The target was the mitochondrial genome maintenance protein mgm101 of Schizosaccharomyces pombe: SSFSVIPKNGLLSPKITQRFYQNSSIQYQKDKNIYEPKENLEEKELSEGFLDESRLEIPEAGHNWEKSFFGLSSQPFSKEICDLLTAPLEVDDIEIKPDGILYLPEIKYRRILNKAFGPGGWGLAPRGNTNVTSKSVSREYALVCHGRLVSVARGEQTYFDPEGIATASEGCKSNALMRCCKDLGVASELWDPRYIRVFKRENCVEVFVENVLTKKRRKLWRRKEDKFSYPYKEV

The starting design was a 71-residue minibinder: MTLEEALSAIDEEFYEFANSNGGGGTPKTHEELLDFFAKVFRKYLAREDISDEDREKLQAIYNELLAYMKQ

The two are predicted to dock like this:
């Protein structure tokens, strides 16, 4: 815009007359109910240097997520989506393992993603080959949300025997999903020591149990409303 | 390996199974518990260094566990 000038030829050039047929026909964005075809919007988007989430570039069908980084850290999701991803967890959704580790079940991660992005608005794509050892299955997965790569994580699941490899493969995918969701802030309070301490004090107990088969005793954690199953009996 | 050692090993494997933060990320289901116990008892019942008497007792314990889990 600072080019006001028309280079002045030392000759009486008609530079001024060129300005007259540049009618400013900038279509007004005031008419929200009347959207022009895409060609005009794309030009305005580029000139403003701003993109919102509804206008994000989406890769073509058949895009290979195995090696792509498309959209990684390109821009934050909307405040509405972010608020849904980071919404406080419901107390009843949180589980505790016998060793005292809190966790959120996988289905709850999927529900959060569905609320935030819509069913079909996110996906988990494998990234590379499945690695099978004598004890575990692992594989990298990419979490893609609204057409952008969000996170890559290697999932892992142990198994006892070869018949369990298929089941372990599903657990591996689940593990990868939950690890990827950390980059979105999902369930972040479960990594906050103060939150964990308060939750355990208010909702959980650590009790002695006896394994009725071995007579061995140990301290285990549970939620106050839960009961241990056989072979453990509270003492 | 004595009966007590086998049962203690089974208890430790169950503790690790119950604490596994595997890809499922869910509480263990009844079917998962049945499958786990079937596999772990089979492993210890197949050991060559357990006496026939202790193997018999271990088998009886597993049968009692199954009866309990089926109600």
């Amino acid at each position: 815009s600072s080019f006001s000038v028309i280079p002045k030829n030392g000759l009486l050039s008609p530079k001024i007359t060129q300005r007259f047929y540049q009618n400013s026909s900038i279509q007004y964005q005031k008419d929200k109910n009347i959207y022009e075809p895409k060609e005009n919007l794309e030009e305005k988007e580029l000139s403003e240097g701003f993109l919102d989430e509804s206008r994000l570039e989406i890769p073509e069908a058949g895009h290979n997520w195995e090696k792509s980084f498309f959209g990684l850290s390109s821009q934050p999701f909307s405040k509405e989506i972010c608020d849904l991803l980071t919404a406080p967890l419901e107390v009843d959704d949180i589980e505790i393992k016998p060793d005292g580790i809190l966790y959120l079940p996988e289905i709850k991660y999927r529900r959060i993603l569905n609320k935030a992005f819509g069913p079909g608005g996110w996906g988990l794509a494998p990234r590379g080959n499945t690695n099978v050892t004598s004890k575990s299955v692992s594989r990298e997965y990419a979490l893609v949300c609204h057409g952008r790569l969000v996170s890559v994580a290697r999932g892992e699941q142990t198994y006892f025997d070869p018949e369990g490899i298929a089941t372990a493969s599903e657990g591996c995918k689940s593990n990868a999903l939950m690890r990827c969701c950390k980059d979105l802030g999902v369930a972040s309070e479960l990594w906050d020591p103060r939150y964990i301490r308060v939750f355990k004090r208010e909702n959980c107990v650590e009790v002695f149990v006896e394994n009725v088969l071995t007579k061995k005793r140990r301290k285990l954690w549970r939620r106050k409303e839960d009961k241990f199953s056989y072979p453990y009996k509270e003492v | 390996m004595t009966l007590e050692e086998a049962l203690s090993a089974i208890d430790e494997e169950f503790y690790e199974f119950a604490n596994s933060n595997g890809g499922g990320g869910t509480p263990k289901t009844h079917e998962e518990l049945l499958d786990f116990f079937a596999k772990v008892f089979r492993k210890y019942l197949a050991r060559e260094d357990i006496s026939d008497e202790d193997r018999e007792k271990l088998q009886a314990i597993y049968n009692e566990l199954l009866a309990y889990m089926k109600q």

The site combined strands and loops of the target. Binder helix 1 lay against the target's basic K216 and R218 and nearby P98, D99, L220 and Y232. The glycine-rich loop that followed reached target E95 and E106, helix 2 met target F160 and D161, and helix 3 rested on target L213 and Y230.

All structures and binding effects here were computed and would need experimental confirmation. Each candidate was compared with its parent, the best design so far.

## Candidate 1: Y68→I

Binder Y68, in helix 3, lay against target Y230. With Y68→I, predicted affinity held steady, and the parent was kept. Isoleucine still met Y230, suggesting that this contact did not require an aromatic ring.

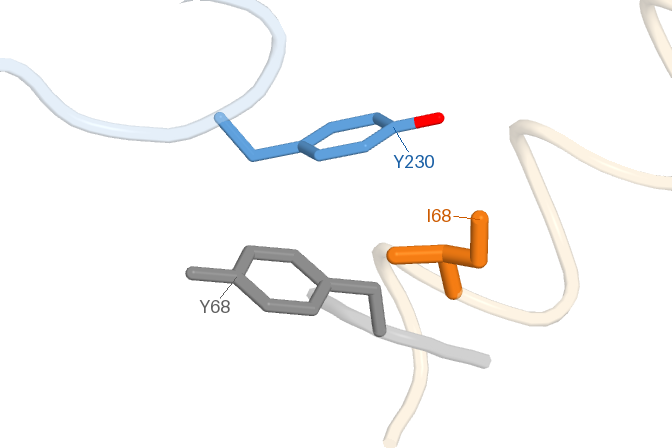
Y68→I beside target Y230, with the old side chain gray, the new one orange and target residues blue. Throughout, dashed lines are the polar contacts of just the one model drawn; only those that persist from model to model count as bonds in the text.

## Candidate 2: N19→T

In helix 1, binder N19 contacted target P98 and D99 and hydrogen-bonded to the D99 backbone. N19→T was predicted to bind far worse and was dropped. No reliable complex could be modelled. Threonine, shorter and branched near the backbone, probably could not reproduce asparagine's fit and hydrogen bond.

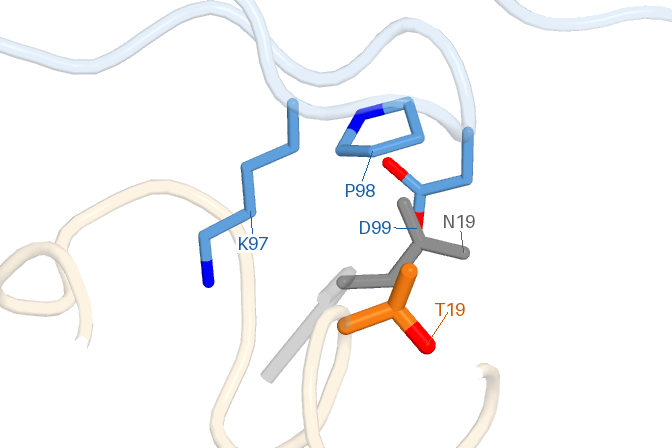
N19→T with target K97, P98 and D99.

## Candidate 3: Y15→E

Y15→E replaced a helix 1 ring that rested on target R218 and L220. Predicted affinity fell, and the parent stayed. Glutamate formed a salt bridge with target R218 and a hydrogen bond to target Y232, but the L220 contact disappeared, as did binder E12's salt bridges. The added charge apparently could not make up for the lost packing.

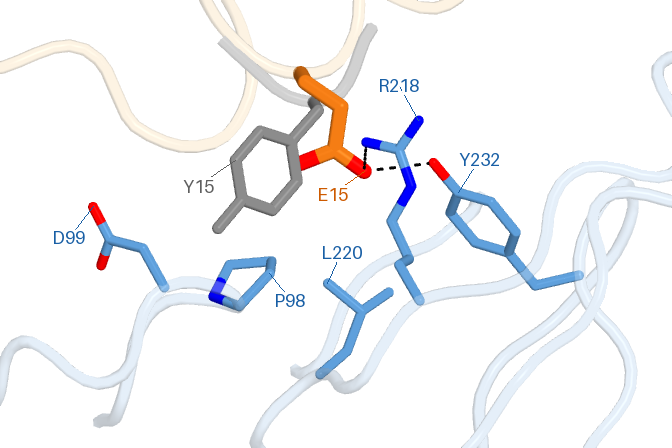
Y15→E among target R218, L220 and Y232.

## Candidate 4: N21→P

Binder N21, in the loop, leaned on target K97. N21→P scored level with the parent and was set aside. Proline only grazed target K97 and Q157, while binder S20 gained a backbone hydrogen bond to K97, possibly compensating.

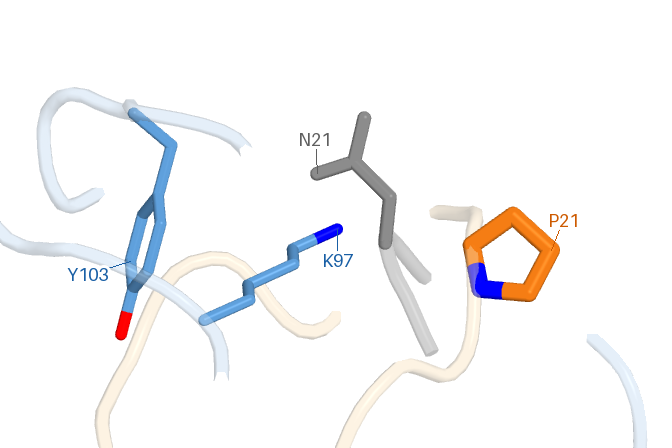
N21→P near target K97 and Y103.

## Candidate 5: T26→S

The binder's loop residue T26 brushed target Y103, P105 and E106. The predicted effect of T26→S was slightly positive, making this the new parent. Serine kept faint contact with Y103 and E106, and no new interaction explained the gain.

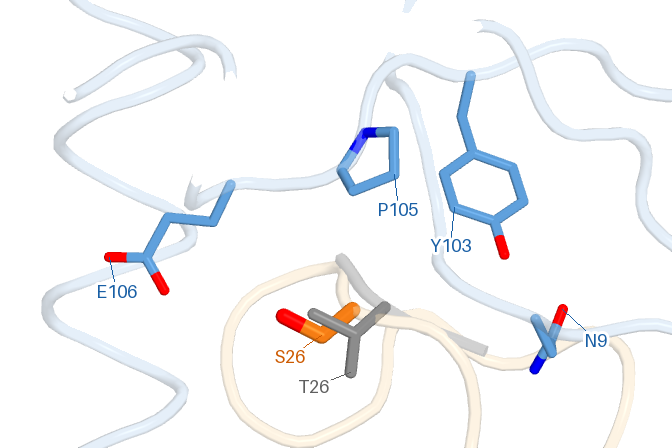
T26→S beside target Y103, P105 and E106.

## Candidate 6: G22→L

G22→L added a side chain where the binder loop skimmed target Q157. The edit was computed to be neutral and was not kept. In a shifted pose, leucine lay against Q157 and made a backbone hydrogen bond to it. Binder A18 left target P98, perhaps cancelling the benefit.

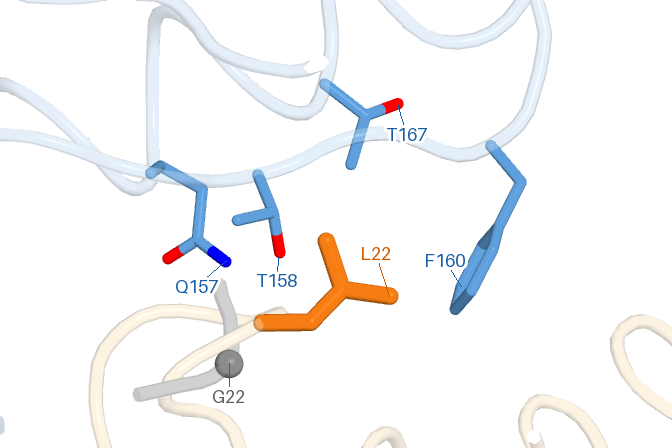
G22→L near target Q157 and F160.

## Candidate 7: E64→I

Binder E64, in helix 3, contacted target Y230. E64→I left predicted affinity about the same, so the parent remained. The binder shifted, and isoleucine only lightly touched target L213 and Y230, probably burying too little surface to help.

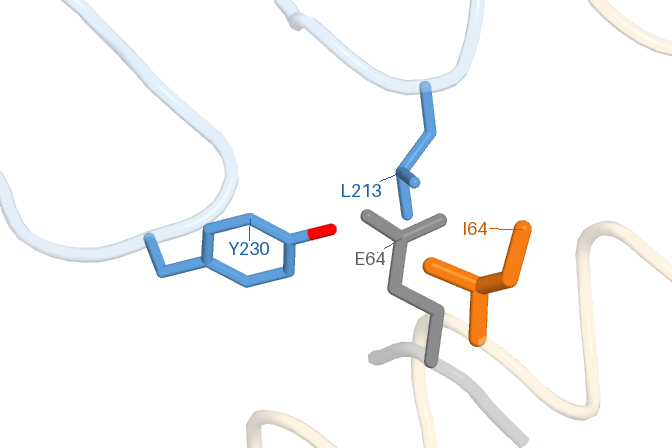
E64→I with target L213 and Y230.

## Candidate 8: F14→Y

F14→Y added a hydroxyl to the helix 1 ring lying against target Y232. The candidate was predicted to bind about as well as the parent and was set aside. Although the pose moved, tyrosine preserved the contact, suggesting that the shared ring mattered more than the hydroxyl.

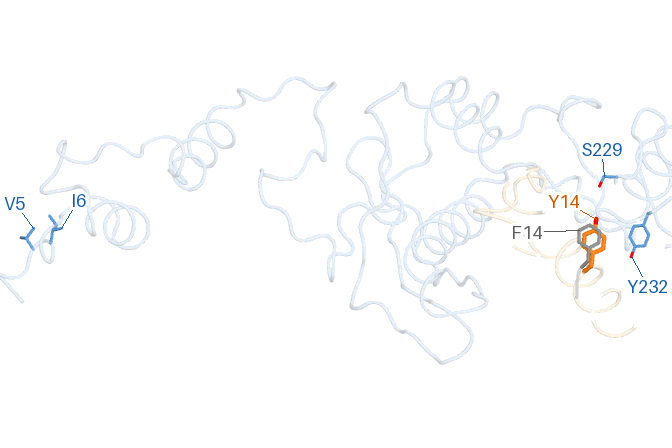
F14→Y near target S229 and Y232.

## Candidate 9: Y15→E, G22→H and G23→S

Before these edits, binder Y15 in helix 1 rested on target R218 and L220. Both loop glycines grazed target Q157, with G23 also near target G171. Predicted affinity fell sharply, and none of the edits was kept. The binder could not be placed with confidence. Y15→E had already been unfavorable alone, and losing two flexible glycines may have compounded it, but their effects were not isolated.

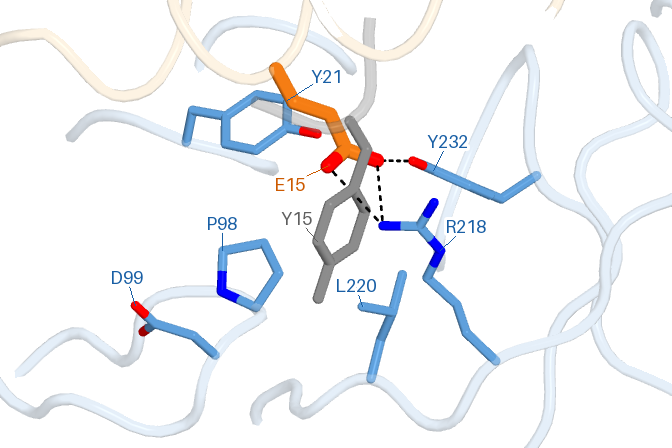
Y15→E with target P98, R218 and L220.

## Candidate 10: P27→R

Binder P27, in the loop, sat against target E95. The predicted effect of P27→R was negligible, and the parent stayed. Arginine formed a salt bridge with target D226, but the pose shifted and binder D11 lost its hydrogen bond to target Y232. Along with lost packing elsewhere, this may have offset the new charge pair.

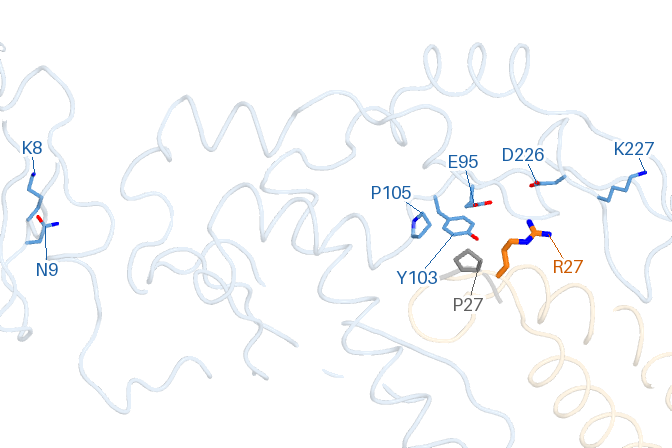
P27→R among target E95, Y103 and D226.

## Candidate 11: E12→D, N21→P and S26→N

Binder E12, in helix 1, formed salt bridges with target K216 and R218. In the binder loop, N21 brushed target Q157 and N175, and S26 brushed target Y103 and E106. The combination scored slightly above the parent, and all three edits were carried forward.

Aspartate kept both bridges, and proline made only faint contacts. Asparagine settled against target E106 and hydrogen-bonded to the backbone there and at target I107. Those bonds offered a plausible reason for the gain, though no single edit could be credited.

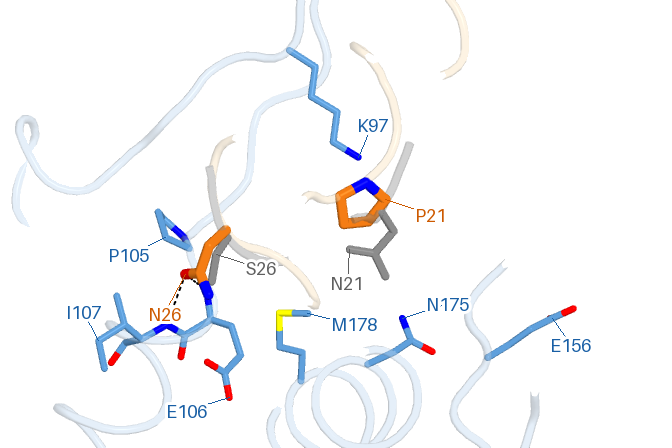
S26→N and N21→P with target K97, E106 and I107.

## Candidate 12: P21→Y, P27→H and Y68→M

In the binder loop, P21 skimmed target K97 and Q157, and P27 met target E95 and P105. Binder Y68 in helix 3 lay on target Y230. Together the edits were computed to be neutral and were not retained.

Tyrosine reached target M178, histidine hydrogen-bonded to target Y103, and methionine kept the Y230 contact. However, the loop lost its hydrogen bonds to the backbone of target E106 and I107, suggesting an even trade.

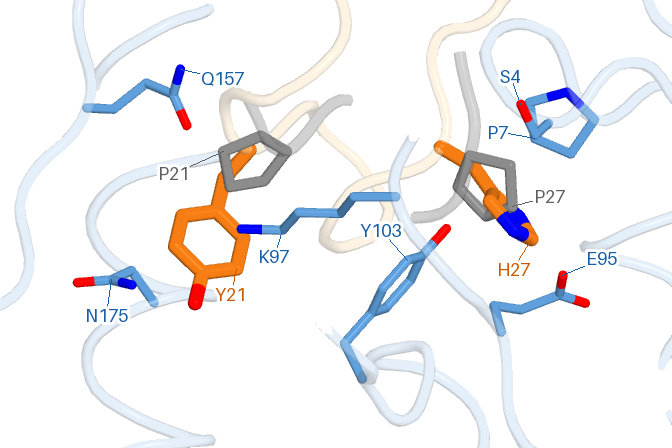
P27→H and P21→Y with target E95, Y103 and Q157.

## Candidate 13: P21→E, K39→V and V40→F

Binder P21 lightly touched target K97 and Q157. In helix 2, binder K39 contacted target F160 and formed a salt bridge with target D161, while V40 grazed the same ring. Predicted affinity hardly moved with the three edits, and the parent stood.

Glutamate hydrogen-bonded to target N175 and phenylalanine pressed against target F160, but valine could not keep the salt bridge. The gains and losses may have balanced.

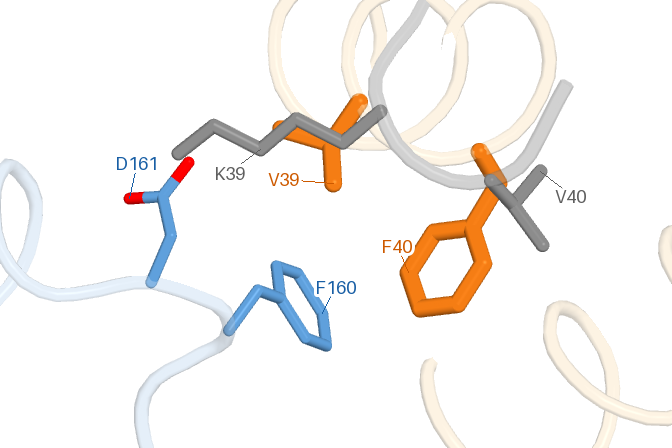
K39→V and V40→F beside target F160 and D161.

## Candidate 14: F14→Y

F14→Y recurred in the newer parent, where binder F14 still lay against target Y232. It again scored about even and was not kept. Tyrosine held the same contact, consistent with a tolerated but unneeded hydroxyl.

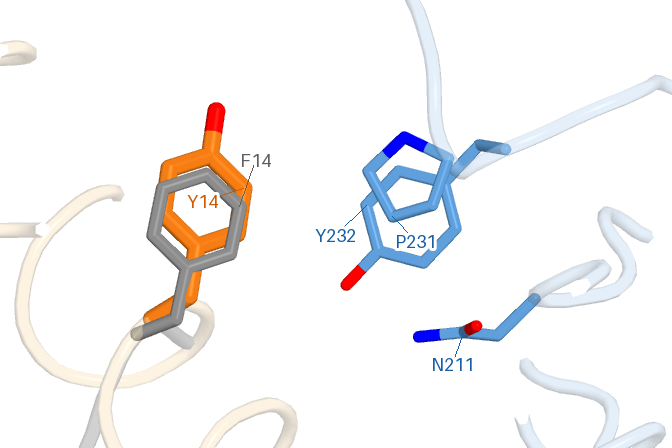
F14→Y with target N211, P231 and Y232.

## Candidate 15: F37→L

Binder F37, in helix 2, had no consistent contact with the target. With F37→L, predicted affinity rose greatly, and this candidate became the parent.

Leucine fitted against target P231. Binder H30 now met target S229 and hydrogen-bonded to the backbone of target Y230, while binder D11 gained a hydrogen bond to target T214. Some packing was lost, including binder L65 against target Y230. The smaller hydrophobic side chain probably let helix 2 seat better against this target loop.

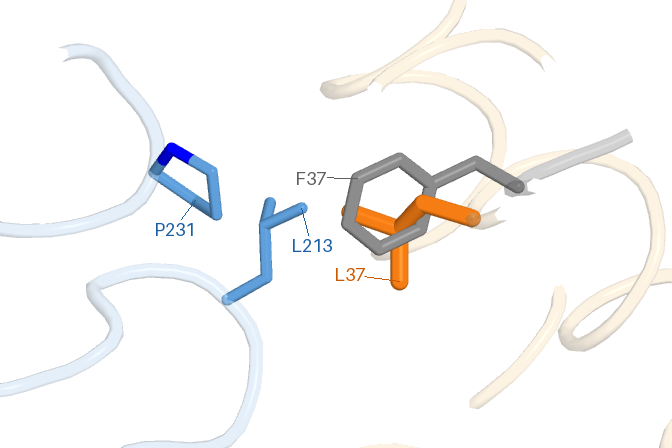
F37→L near target L213 and P231.

## Candidate 16: K39→R

Binder K39, in helix 2, lay along target F160 and paired with target D161. K39→R was predicted to bind much like the parent, which was kept. Arginine preserved the salt bridge but not the F160 packing, suggesting that either basic residue could serve.

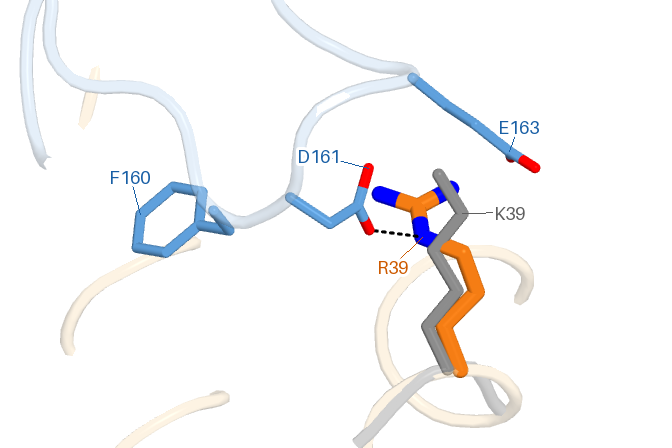
K39→R beside target F160, D161 and E163.

## Candidate 17: Y15→M

Y15→M exchanged the helix 1 ring on target R218 and L220 for a flexible, nonpolar chain. The predicted effect was neutral, and tyrosine stayed. Methionine kept both contacts and also reached target P98 and Y232. Set beside the glutamate result, this implied a need for nonpolar bulk, aromatic or otherwise.

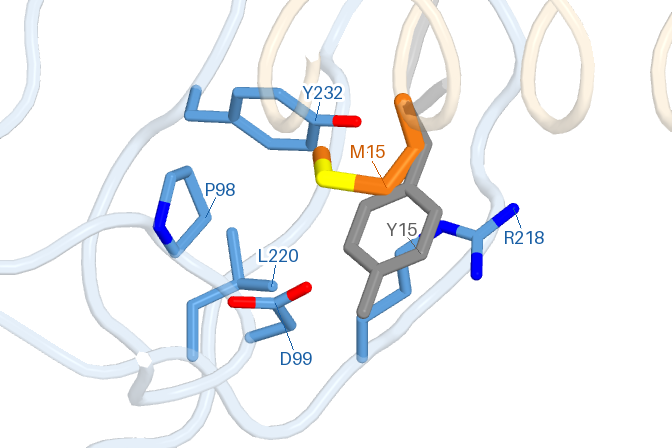
Y15→M among target P98, R218, L220 and Y232.

## Candidate 18: H30→N

Binder H30, in helix 2, contacted target S229 and hydrogen-bonded to the backbone of target Y230. H30→N scored alongside the parent and was not adopted. Asparagine only brushed those residues, so histidine's hydrogen bond was probably dispensable.

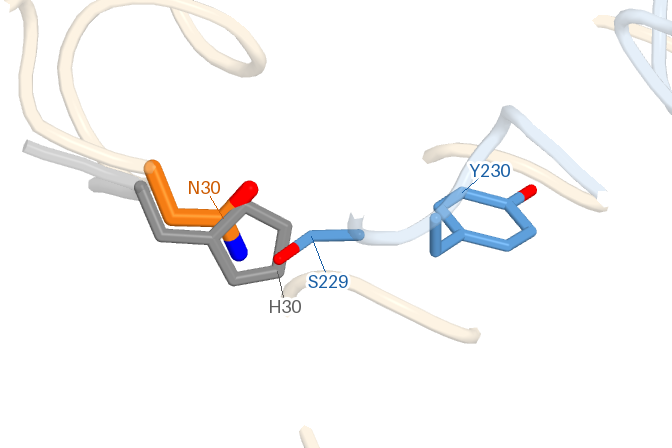
H30→N beside target S229 and Y230.

## Candidate 19: F41→I

Binder F41, in helix 2, rested on target L213. F41→I made little difference to predicted affinity and was not kept. Isoleucine had no lasting target contact, but binder I61 and L65 may have covered L213 well enough.

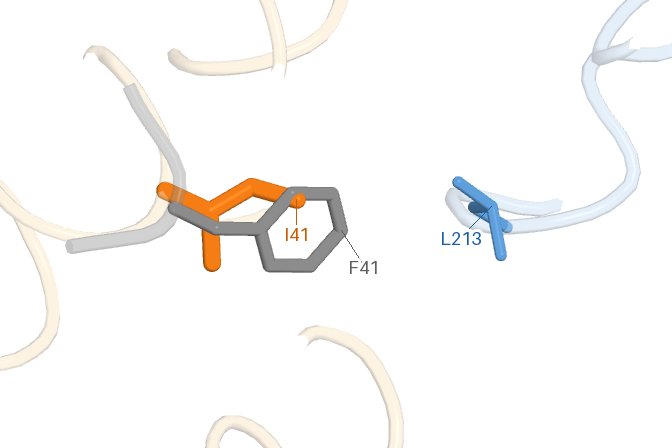
F41→I near target L213.

## What the predictions favored

Candidate 15 was the best design overall, predicted to bind far better than the start. It carried E12→D, N21→P, T26→N (by way of serine) and F37→L.

Its sequence was: MTLEEALSAIDDEFYEFANSPGGGGNPKTHEELLDFLAKVFRKYLAREDISDEDREKLQAIYNELLAYMKQ

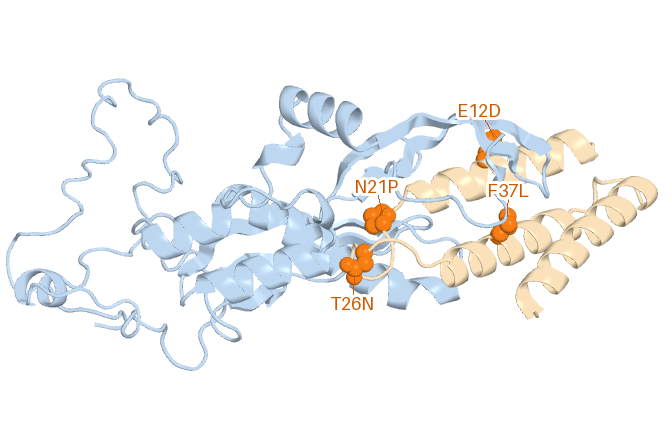
The final complex, with the target pale blue, the binder pale orange and side chains that differ from the start as orange spheres.

In helix 1, the favored design placed acidic residues at binder positions 11 and 12, facing target K216 and R218. The predictions accepted either phenylalanine or tyrosine at 14 against target Y232. They favored tyrosine or methionine over glutamate at 15, against target R218 and L220, and strongly favored asparagine over threonine at 19, where it bonded to the backbone of target D99.

In helix 2, the clearest preference was leucine over phenylalanine at binder position 37, beside target P231, while lysine or arginine at 39 suited target D161. Loop asparagine 26 reached the backbone of target I107, though its support came only from a slightly favorable combination. Helix 3 supplied nonpolar cover for target L213 and Y230 through binder positions 61, 65 and 68, the last tolerating a nonaromatic side chain.

The edits to avoid were N19→T and Y15→E, the latter especially alongside replacement of binder glycines 22 and 23. A new salt bridge or hydrogen bond often brought no predicted gain when existing contacts were lost with it.